Target, the addiction module toxin RelE from Paenibacillus: MQRIFIMTAQFDKKFASLDLYDTDLKALQNDLLTSPSKGDVIQGTGGLRKLRYAREGRGKSGDARILYLDMPSQSKIILIAVFGKNEQSNLTQQEKNILKSLVAQLKSIYL

Starting binder, a nanobody (VHH): EVQLVESGGGVVQPGGSLRLSCVASRITSSFDLMAWYRQTPGNQRDWLATIVALNIELYADSVKGRFTVSRDNAKNTVYLQMNSLRPEDTALYYCRDGSRDYWGQGTLVTVSS

The predicted pose of the binder on its target:
């Protein structure tokens, strides 16, 4: 299975700020290539998924939540956002509505 | 009625910079999702960059690293900073309110020596 990964600028910046490095990114990408549907669908977002990433052997630190969109028809996975374990418990309804609009635009752009 | 107004276009030499502005005509703007596009004659509008209220930015490969989208909520304005301009960046540049599918009338950028 092949996918081209697209990262938002904020994903790249936030991923680094959580002390996650290129080896973590490669591990995440390999995990998603193996099972693109692994993350739970977030209702009200038009198909975004949330996946837990944890660096092996890191215990509680190094946990992150990855927001992504799988676009199998275009062979793309878009890494939208990343949150630390302690930063976000749930998206608000307003945030879900904004993300739904973004997902619709991304589907239009990459069709 | 909301009207988007682009400005800041002009003539610039290759390698130069321009900053485009897009402002809503009314304060009740839905600046939650804003995008920049460009169009050359006889072609479709090409997507360039998107910014959303969650501080998420996306860029087309052709402009990544050269263009930066930003917003100023106090001014209801979205900006496109264009650096390292090339002759192929010559186009009519539009902003779009993706939440309401509104478009501006465009601002012309010409990159020429």
């Amino acid at each position: 299975m092949q996918r081209i990964f697209i990262m938002t600028a904020q994903f790249d910046k936030k991923f680094a700020s959580l002390d996650l490095y290129d080896t973590d990114l490669k591990a995440l990408q390999n995990d998603l290539l193996t099972s693109p549907s692994k993350g739970d669908v977030i209702q009200g977002t038009g198909g975004l998924r949330k996946l837990r990433y944890a660096r092996e052997g890191r215990g509680k630190s190094g946990d992150a939540r990855i927001l992504y969109l799988d676009m199998p028809s275009q062979s793309k996975i878009i890494l939208i956002a990343v949150f630390g374990k302690n930063e976000q418990s749930n998206l608000t309804q307003q945030e879900k509505n904004i993300l739904k609009s973004l997902v619709a635009q991304l589907k239009s752009i990459y069709l | 009625e909301v009207q988007l107004v682009e400005s800041g276009g002009g003539v610039v030499q290759p390698g130069g910079s321009l900053r485009l502005s897009c402002v809503a005509s009314r304060i009740t703007s839905s600046f939650d999702l804003m995008a920049w596009y460009r169009q050359t004659p006889g072609n479709q509008r090409d997507w360039l960059a998107t910014i959303v209220a969650l501080n998420i930015e996306l860029y087309a490969d052709s402009v990544k690293g050269r263009f930066t989208v930003s917003r100023d909520n106090a001014k209801n304005t979205v900006y496109l900073q264009m650096n390292s301009l090339r002759p192929e960046d010559t186009a009519l540049y539009y902003c779009r309110d993706g939440s309401r599918d509104y478009w501006g009338q465009g601002t012309l950028v010409t990159v020429s020596s």

The site has two parts. A helical stretch of the target presents hydrophobic Ile98, Leu99, Leu102, Leu106 and Ile109 among polar Glu95, Ser101 and Gln105. Beside it lie target Thr8, Ala9 and Gln10. Numbering is sequential along each chain and follows no antibody scheme.

The binder's CDR2 loop spans both parts, while CDR1 and framework Trp47 rest on the helix. All structures and binding changes here are computed predictions, not measurements. Each candidate is made from and compared with the baseline, the best design so far.

## Candidate 1: T28D

T28D, in CDR1, gives a predicted affinity gain. Neither threonine nor aspartate holds a contact with the target, and binder Leu54 loses its packing against target Ile98, so the contacts do not explain the gain. Asp28 enters the baseline.

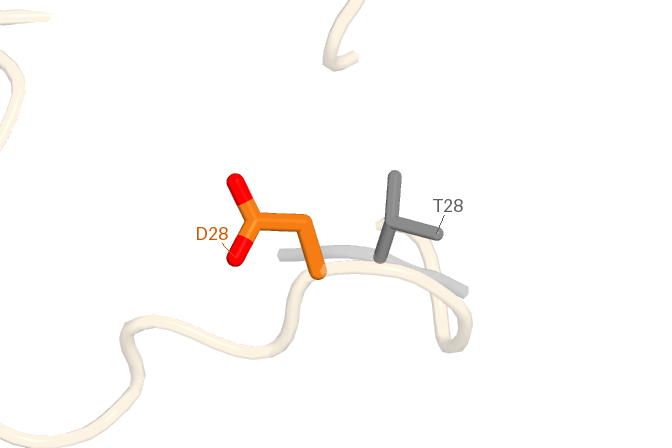
T28D, with the old side chain gray and the new one orange; target residues, blue in other close-ups, are too distant to appear. Dashes in these pictures mark polar contacts in a single prediction; only those that persist from model to model count as bonds in the text.

## Candidate 2: L54V and S99D

The interface after L54V and S99D is predicted to be far less stable. In the baseline, CDR2 Leu54 lies against target Glu95 and Leu99, and CDR3 Ser99 grazes target Ser101. The candidate cannot be placed reliably on the target. Valine's shorter reach or the added charge could be responsible.

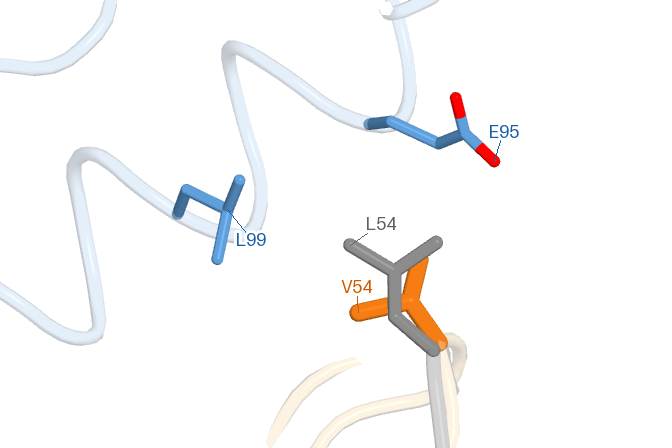
L54V beside target Glu95 and Leu99.

## Candidate 3: S29L and S99T

The S29L and S99T variant shows poorer predicted binding. CDR1 position 29 stays out of contact, and Thr99 drops serine's light touch on target Ser101. Binder Phe31 and Val52 gain helix contacts, but Asp32 leaves target Ile98 and Leu54 leaves target Glu95, apparently an unfavorable exchange.

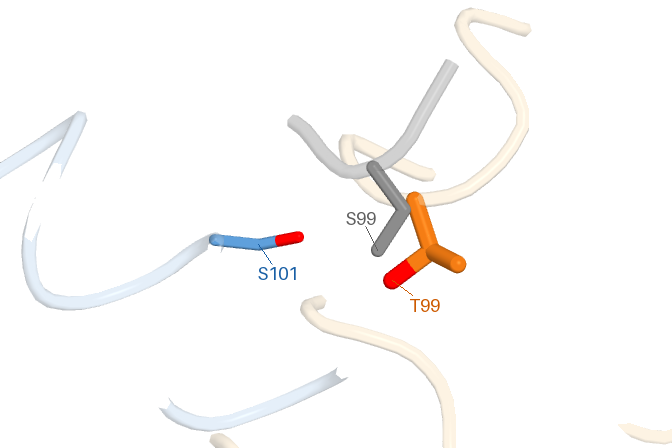
S99T beside target Ser101.

## Candidate 4: R96G and S99G

R96G with S99G leaves predicted affinity about level. In CDR3, Arg96 only brushes target Gln105, as Ser99 does target Ser101, and the glycines hold no contact. These side chains seem to contribute little here. The baseline is kept.

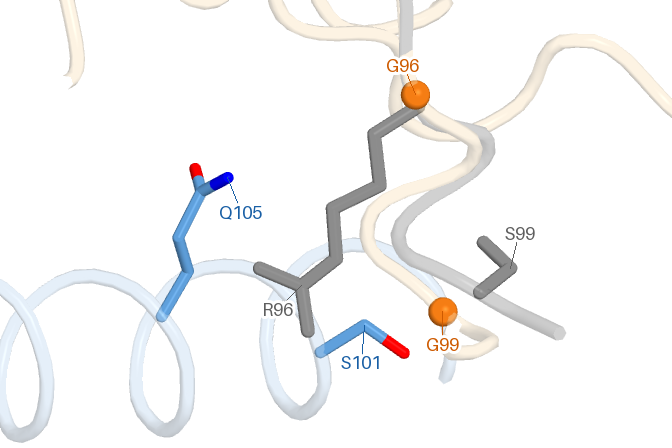
R96G and S99G with target Ser101 and Gln105.

## Candidate 5: D32T and N55K

After D32T and N55K, the modelled interface is less stable. In CDR1, Thr32 gives up aspartate's packing against target Ile98. In CDR2, Lys55 skims target Gln10, much as the baseline asparagine does. The effects of the two replacements cannot be separated.

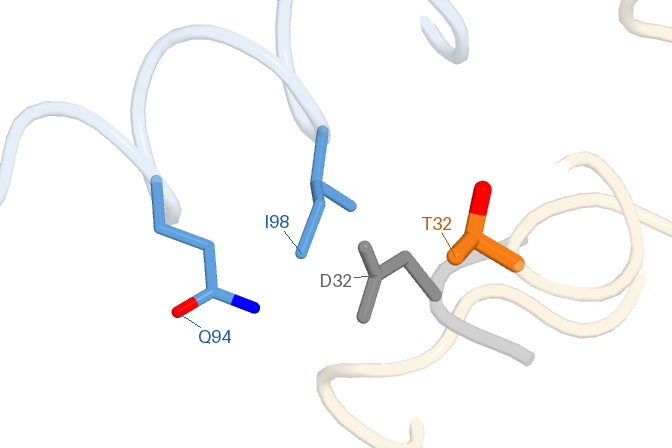
D32T near target Gln94 and Ile98.

## Candidate 6: T50L and V52F

The T50L and V52F variant is expected to bind far more poorly. In CDR2, Thr50 both packs against and hydrogen-bonds to target Gln105, while Val52 meets target Leu102. No dependable arrangement emerges for the candidate. Leucine lacks threonine's hydroxyl, and both larger side chains may crowd the helix.

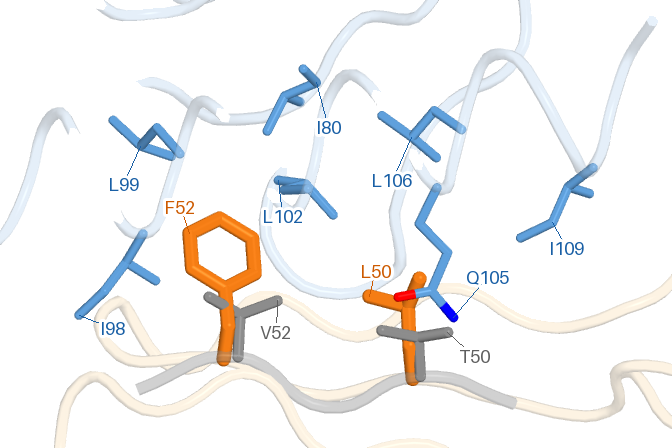
T50L and V52F among target residues including Ile98, Leu102 and Gln105.

## Candidate 7: L54I and Y59I

L54I with Y59I, both in CDR2, brings a predicted affinity loss. Ile54 keeps leucine's contacts with target Glu95 and Leu99, Ile59 loses tyrosine's faint contact with target Ala9, and binder Val52 gains target Ile98. Such modest shifts offer no clear cause.

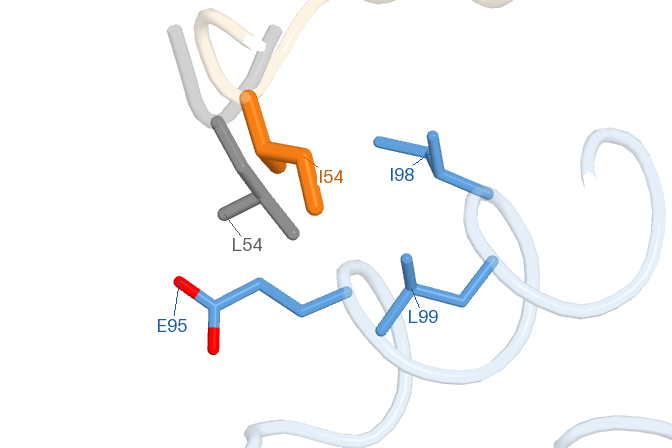
L54I against target Glu95, Ile98 and Leu99.

## Candidate 8: E57T

The computed interface after E57T is far less stable. CDR2 Glu57 forms a backbone-to-backbone hydrogen bond with target Ala9, whereas the threonine variant has no well-defined position on the target. That bond needs no particular side chain, so any effect on it is presumably indirect, perhaps through branching close to the backbone.

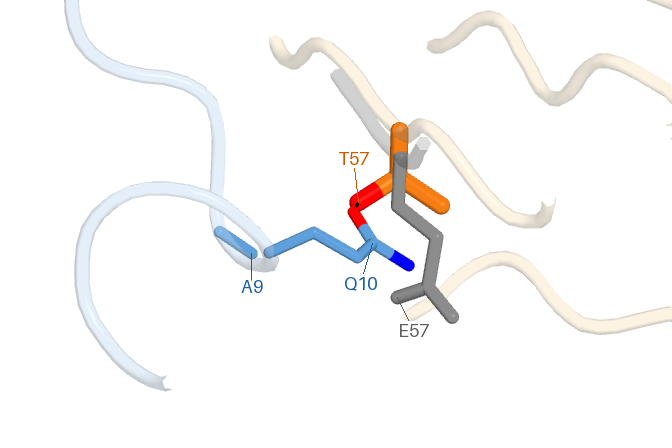
E57T beside target Ala9 and Gln10.

## Candidate 9: T50Q and Y59M

The T50Q and Y59M variant shows poorer modelled binding. The replacements affect Thr50's hydrogen bond to target Gln105 and Tyr59's slight contact with target Ala9, and the new geometry is uncertain. Glutamine can also hydrogen-bond, which suggests that length matters at position 50, although Met59 may share the blame.

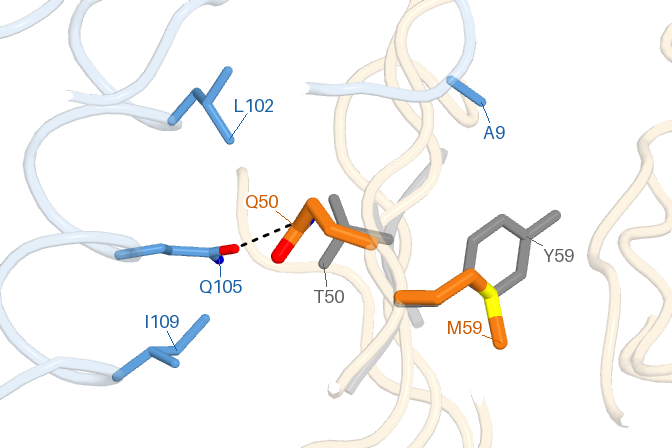
T50Q and Y59M with target Ala9, Leu102, Gln105 and Ile109.

## Candidate 10: T50K and I56L

T50K with I56L causes a large predicted affinity loss. Baseline Thr50 engages target Gln105, and CDR2 Ile56 rests on target Thr8; the candidate yields no trustworthy complex. A long, charged lysine may fit badly near the hydrophobic helix face, but its effect is not isolated.

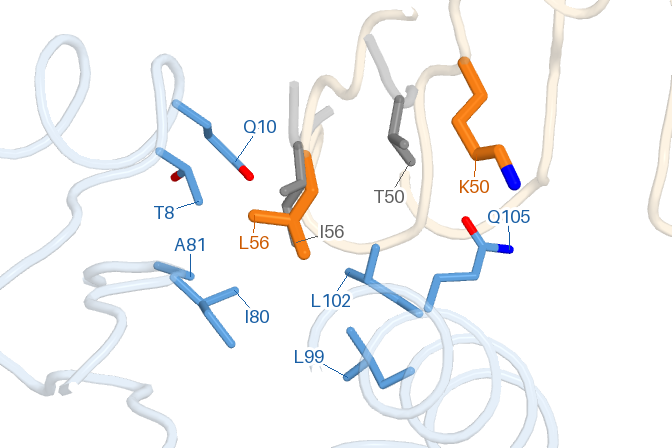
T50K and I56L among target residues including Thr8, Ile80, Leu102 and Gln105.

## Candidate 11: L33Y and S99Q

The interface after L33Y and S99Q is predicted to be about as stable as before. CDR1 Tyr33 keeps leucine's packing against target Ser101 and Leu102 and adds a hydrogen bond to target Gln105, while Gln99 bonds to target Ser101.

CDR2 gains hydrophobic contacts too, but Ile56 leaves target Thr8 and Glu57 loses its backbone bond to target Ala9. Gains on one part of the site may cancel losses on the other. Neither replacement is kept.

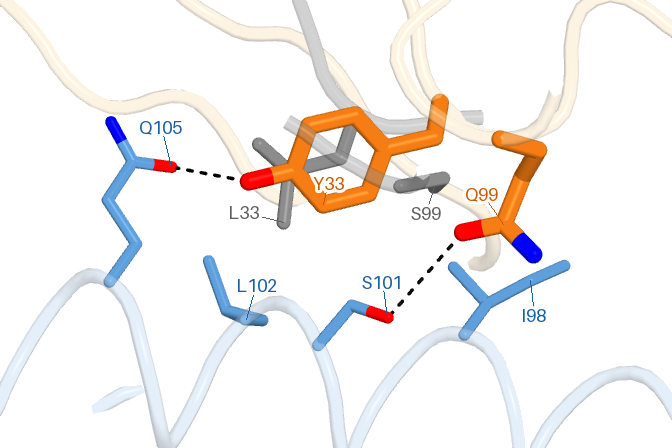
L33Y and S99Q with target Ile98, Ser101, Leu102 and Gln105.

## Candidate 12: L58S

The L58S variant shows far poorer predicted binding. CDR2 Leu58 bridges the two parts of the site, touching target Thr8 and Leu106. With serine, the binder finds no convincing placement. A small polar side chain probably leaves this largely hydrophobic space unfilled.

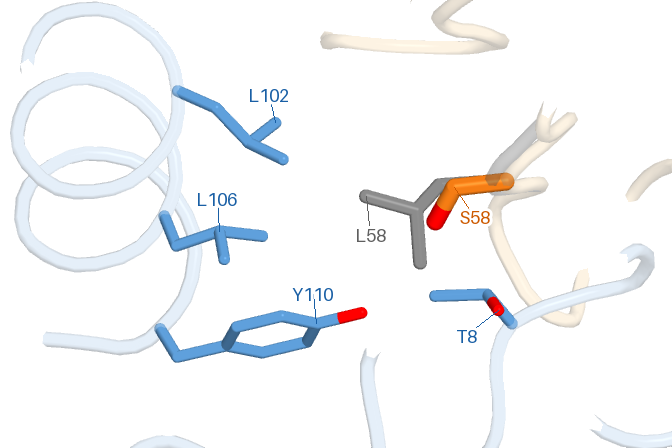
L58S laid onto the baseline's pose, with target Thr8, Leu102, Leu106 and Tyr110.

## Candidate 13: D32G and E57K

D32G with E57K sharply lowers predicted affinity. In the baseline, Asp32 meets target Ile98 and Glu57 bonds to target Ala9; the new contacts cannot be assigned reliably. Glycine may loosen CDR1, and lysine reverses a charge in CDR2, so either could contribute.

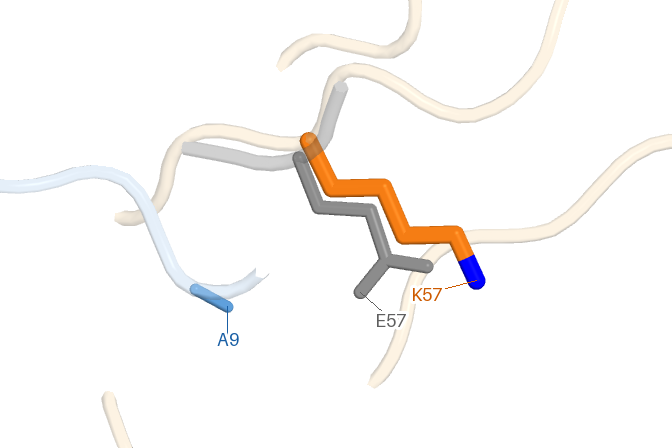
E57K beside target Ala9.

## Candidate 14: L33Y and L58T

After L33Y and L58T, the interface is expected to be less stable. Tyr33 again hydrogen-bonds to target Gln105, and Asp32 gains a bond to target Gln94. Thr58 still reaches target Thr8 and Leu106, but Leu54 loses target Leu99. Given the serine result, reduced hydrophobic bulk at position 58 is a plausible cause.

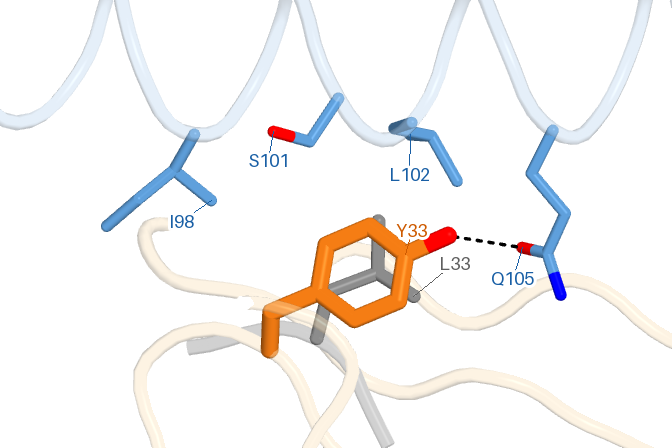
L33Y against target Ile98, Ser101, Leu102 and Gln105.

## Candidate 15: L58I and G98V

The L58I and G98V variant shows better predicted binding. Ile58 preserves leucine's bulk and its contacts with target Thr8 and Leu106. In CDR3, Val98 now leans on target Gln105, where glycine has no lasting contact. Either change may help, and both join Asp28 in the baseline.

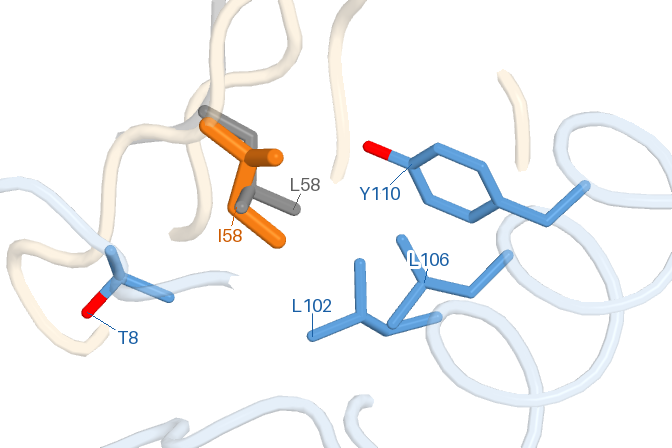
L58I among target Thr8, Leu102, Leu106 and Tyr110.

## Candidate 16: F31L and L33A

F31L with L33A, both in CDR1, yields a computed affinity gain. Position 31 stays clear of the target. Ala33 trades leucine's packing against target Ser101 and Leu102 for a glancing contact with that serine, while binder Val52 picks up target Ile98. A slimmer CDR1 may let CDR2 settle against the helix. Both replacements carry forward.

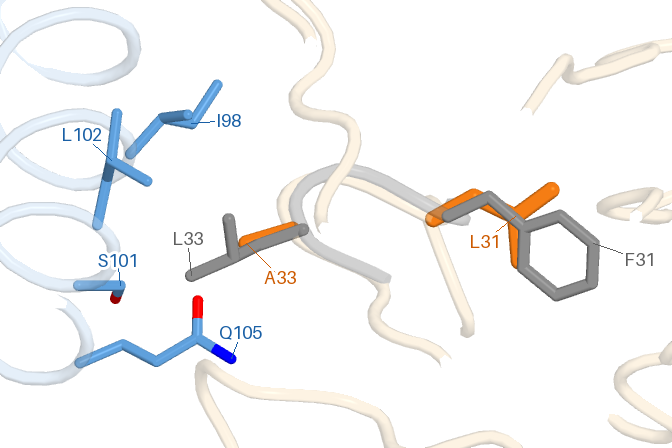
F31L and L33A with target Ile98, Ser101, Leu102 and Gln105.

## Candidate 17: D32T and V52A

The modelled interface after D32T and V52A is more stable. Packing fades to light contact at both positions: Thr32 with target Ile98, and Ala52 with target Ile98 and Leu102. However, binder Thr50 gains target Leu102, and Ala53 gains target Glu95 and Ile98, although Leu54 loses target Leu99.

Less bulk at position 52 may let its neighbors approach the helix. D32T also appears in the unfavorable candidate 5, so its own contribution is unclear. Both replacements enter the baseline.

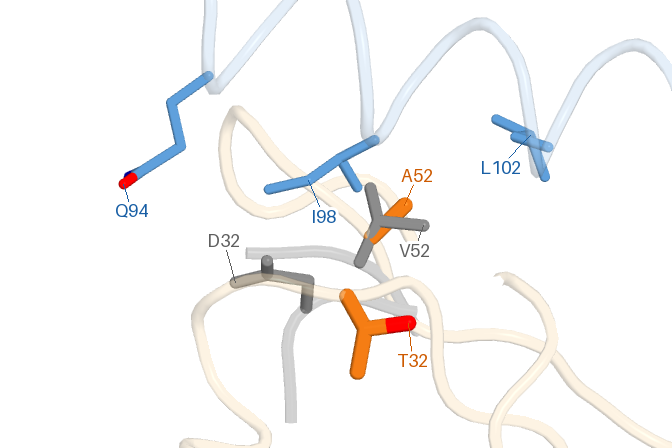
D32T and V52A near target Gln94, Ile98 and Leu102.

## Candidate 18: E57M

The E57M variant shows essentially unchanged predicted binding. Met57 keeps the backbone bond to target Ala9, while binder Leu54 loses contact with target Leu91. The negative charge at position 57 therefore seems dispensable in this background. The baseline retains glutamate.

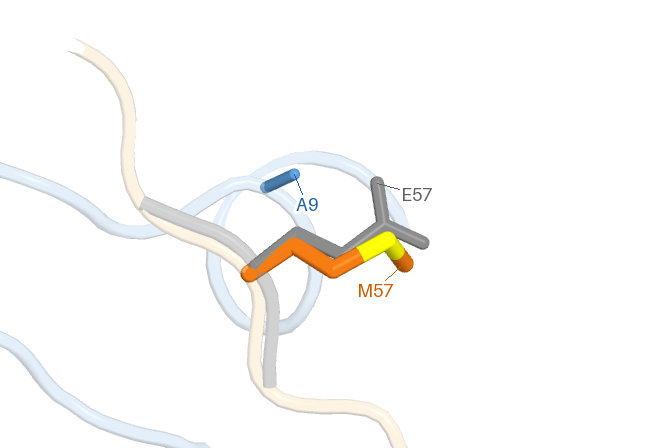
E57M beside target Ala9.

## The resulting design and the target's preferences

The best design is candidate 17, which carries T28D, F31L, D32T, L33A, V52A, L58I and G98V. It is predicted to bind far better than the starting nanobody, and its interface is modelled with confidence.

Final sequence: EVQLVESGGGVVQPGGSLRLSCVASRIDSSLTAMAWYRQTPGNQRDWLATIAALNIEIYADSVKGRFTVSRDNAKNTVYLQMNSLRPEDTALYYCRDVSRDYWGQGTLVTVSS

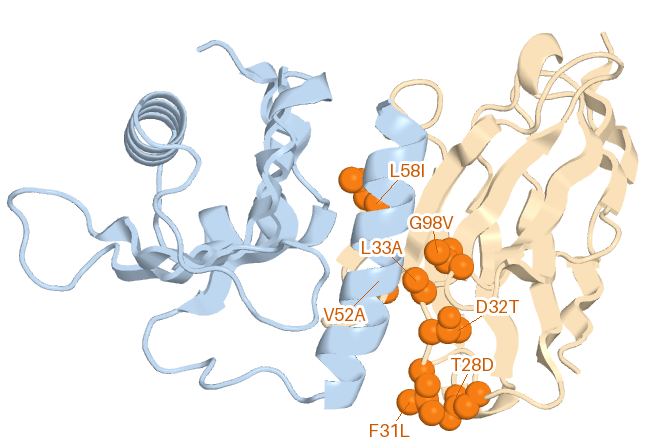
The final complex, with the target pale blue, the binder pale orange and side chains that differ from the start as orange spheres.

The predictions favor an interface carried by CDR2. Position 50 suits a short, hydroxyl-bearing threonine that bonds to target Gln105 and touches target Leu102. Position 58 suits leucine or isoleucine between target Thr8 and Leu106. Position 57 should preserve the backbone bond to target Ala9, as glutamate and methionine do. Nonpolar side chains complete the loop's contacts: Ala53 on target Glu95, Ile98 and Leu99, Leu54 on target Leu91 and Glu95, and Ile56 on target Thr8 and Ile80.

Around this core, framework Tyr37 bonds to target Gln105 and Trp47 covers target Ile109. In CDR3, Val98 rests on target Ser101 and Gln105, and Ser99 bonds to target Ser101. Small residues at binder positions 33 and 52 are also favored, though the evidence comes from paired replacements.

The predictions disfavor small polar residues at binder position 58 and threonine at 57. From paired replacements only, they also argue against larger residues at 50, phenylalanine at 52, valine or isoleucine at 54 and lysine at 57. Overall, they favor a compact fit along the helix that keeps hold of target Thr8 and Ala9, and extra hydrogen bonds do not necessarily improve on it.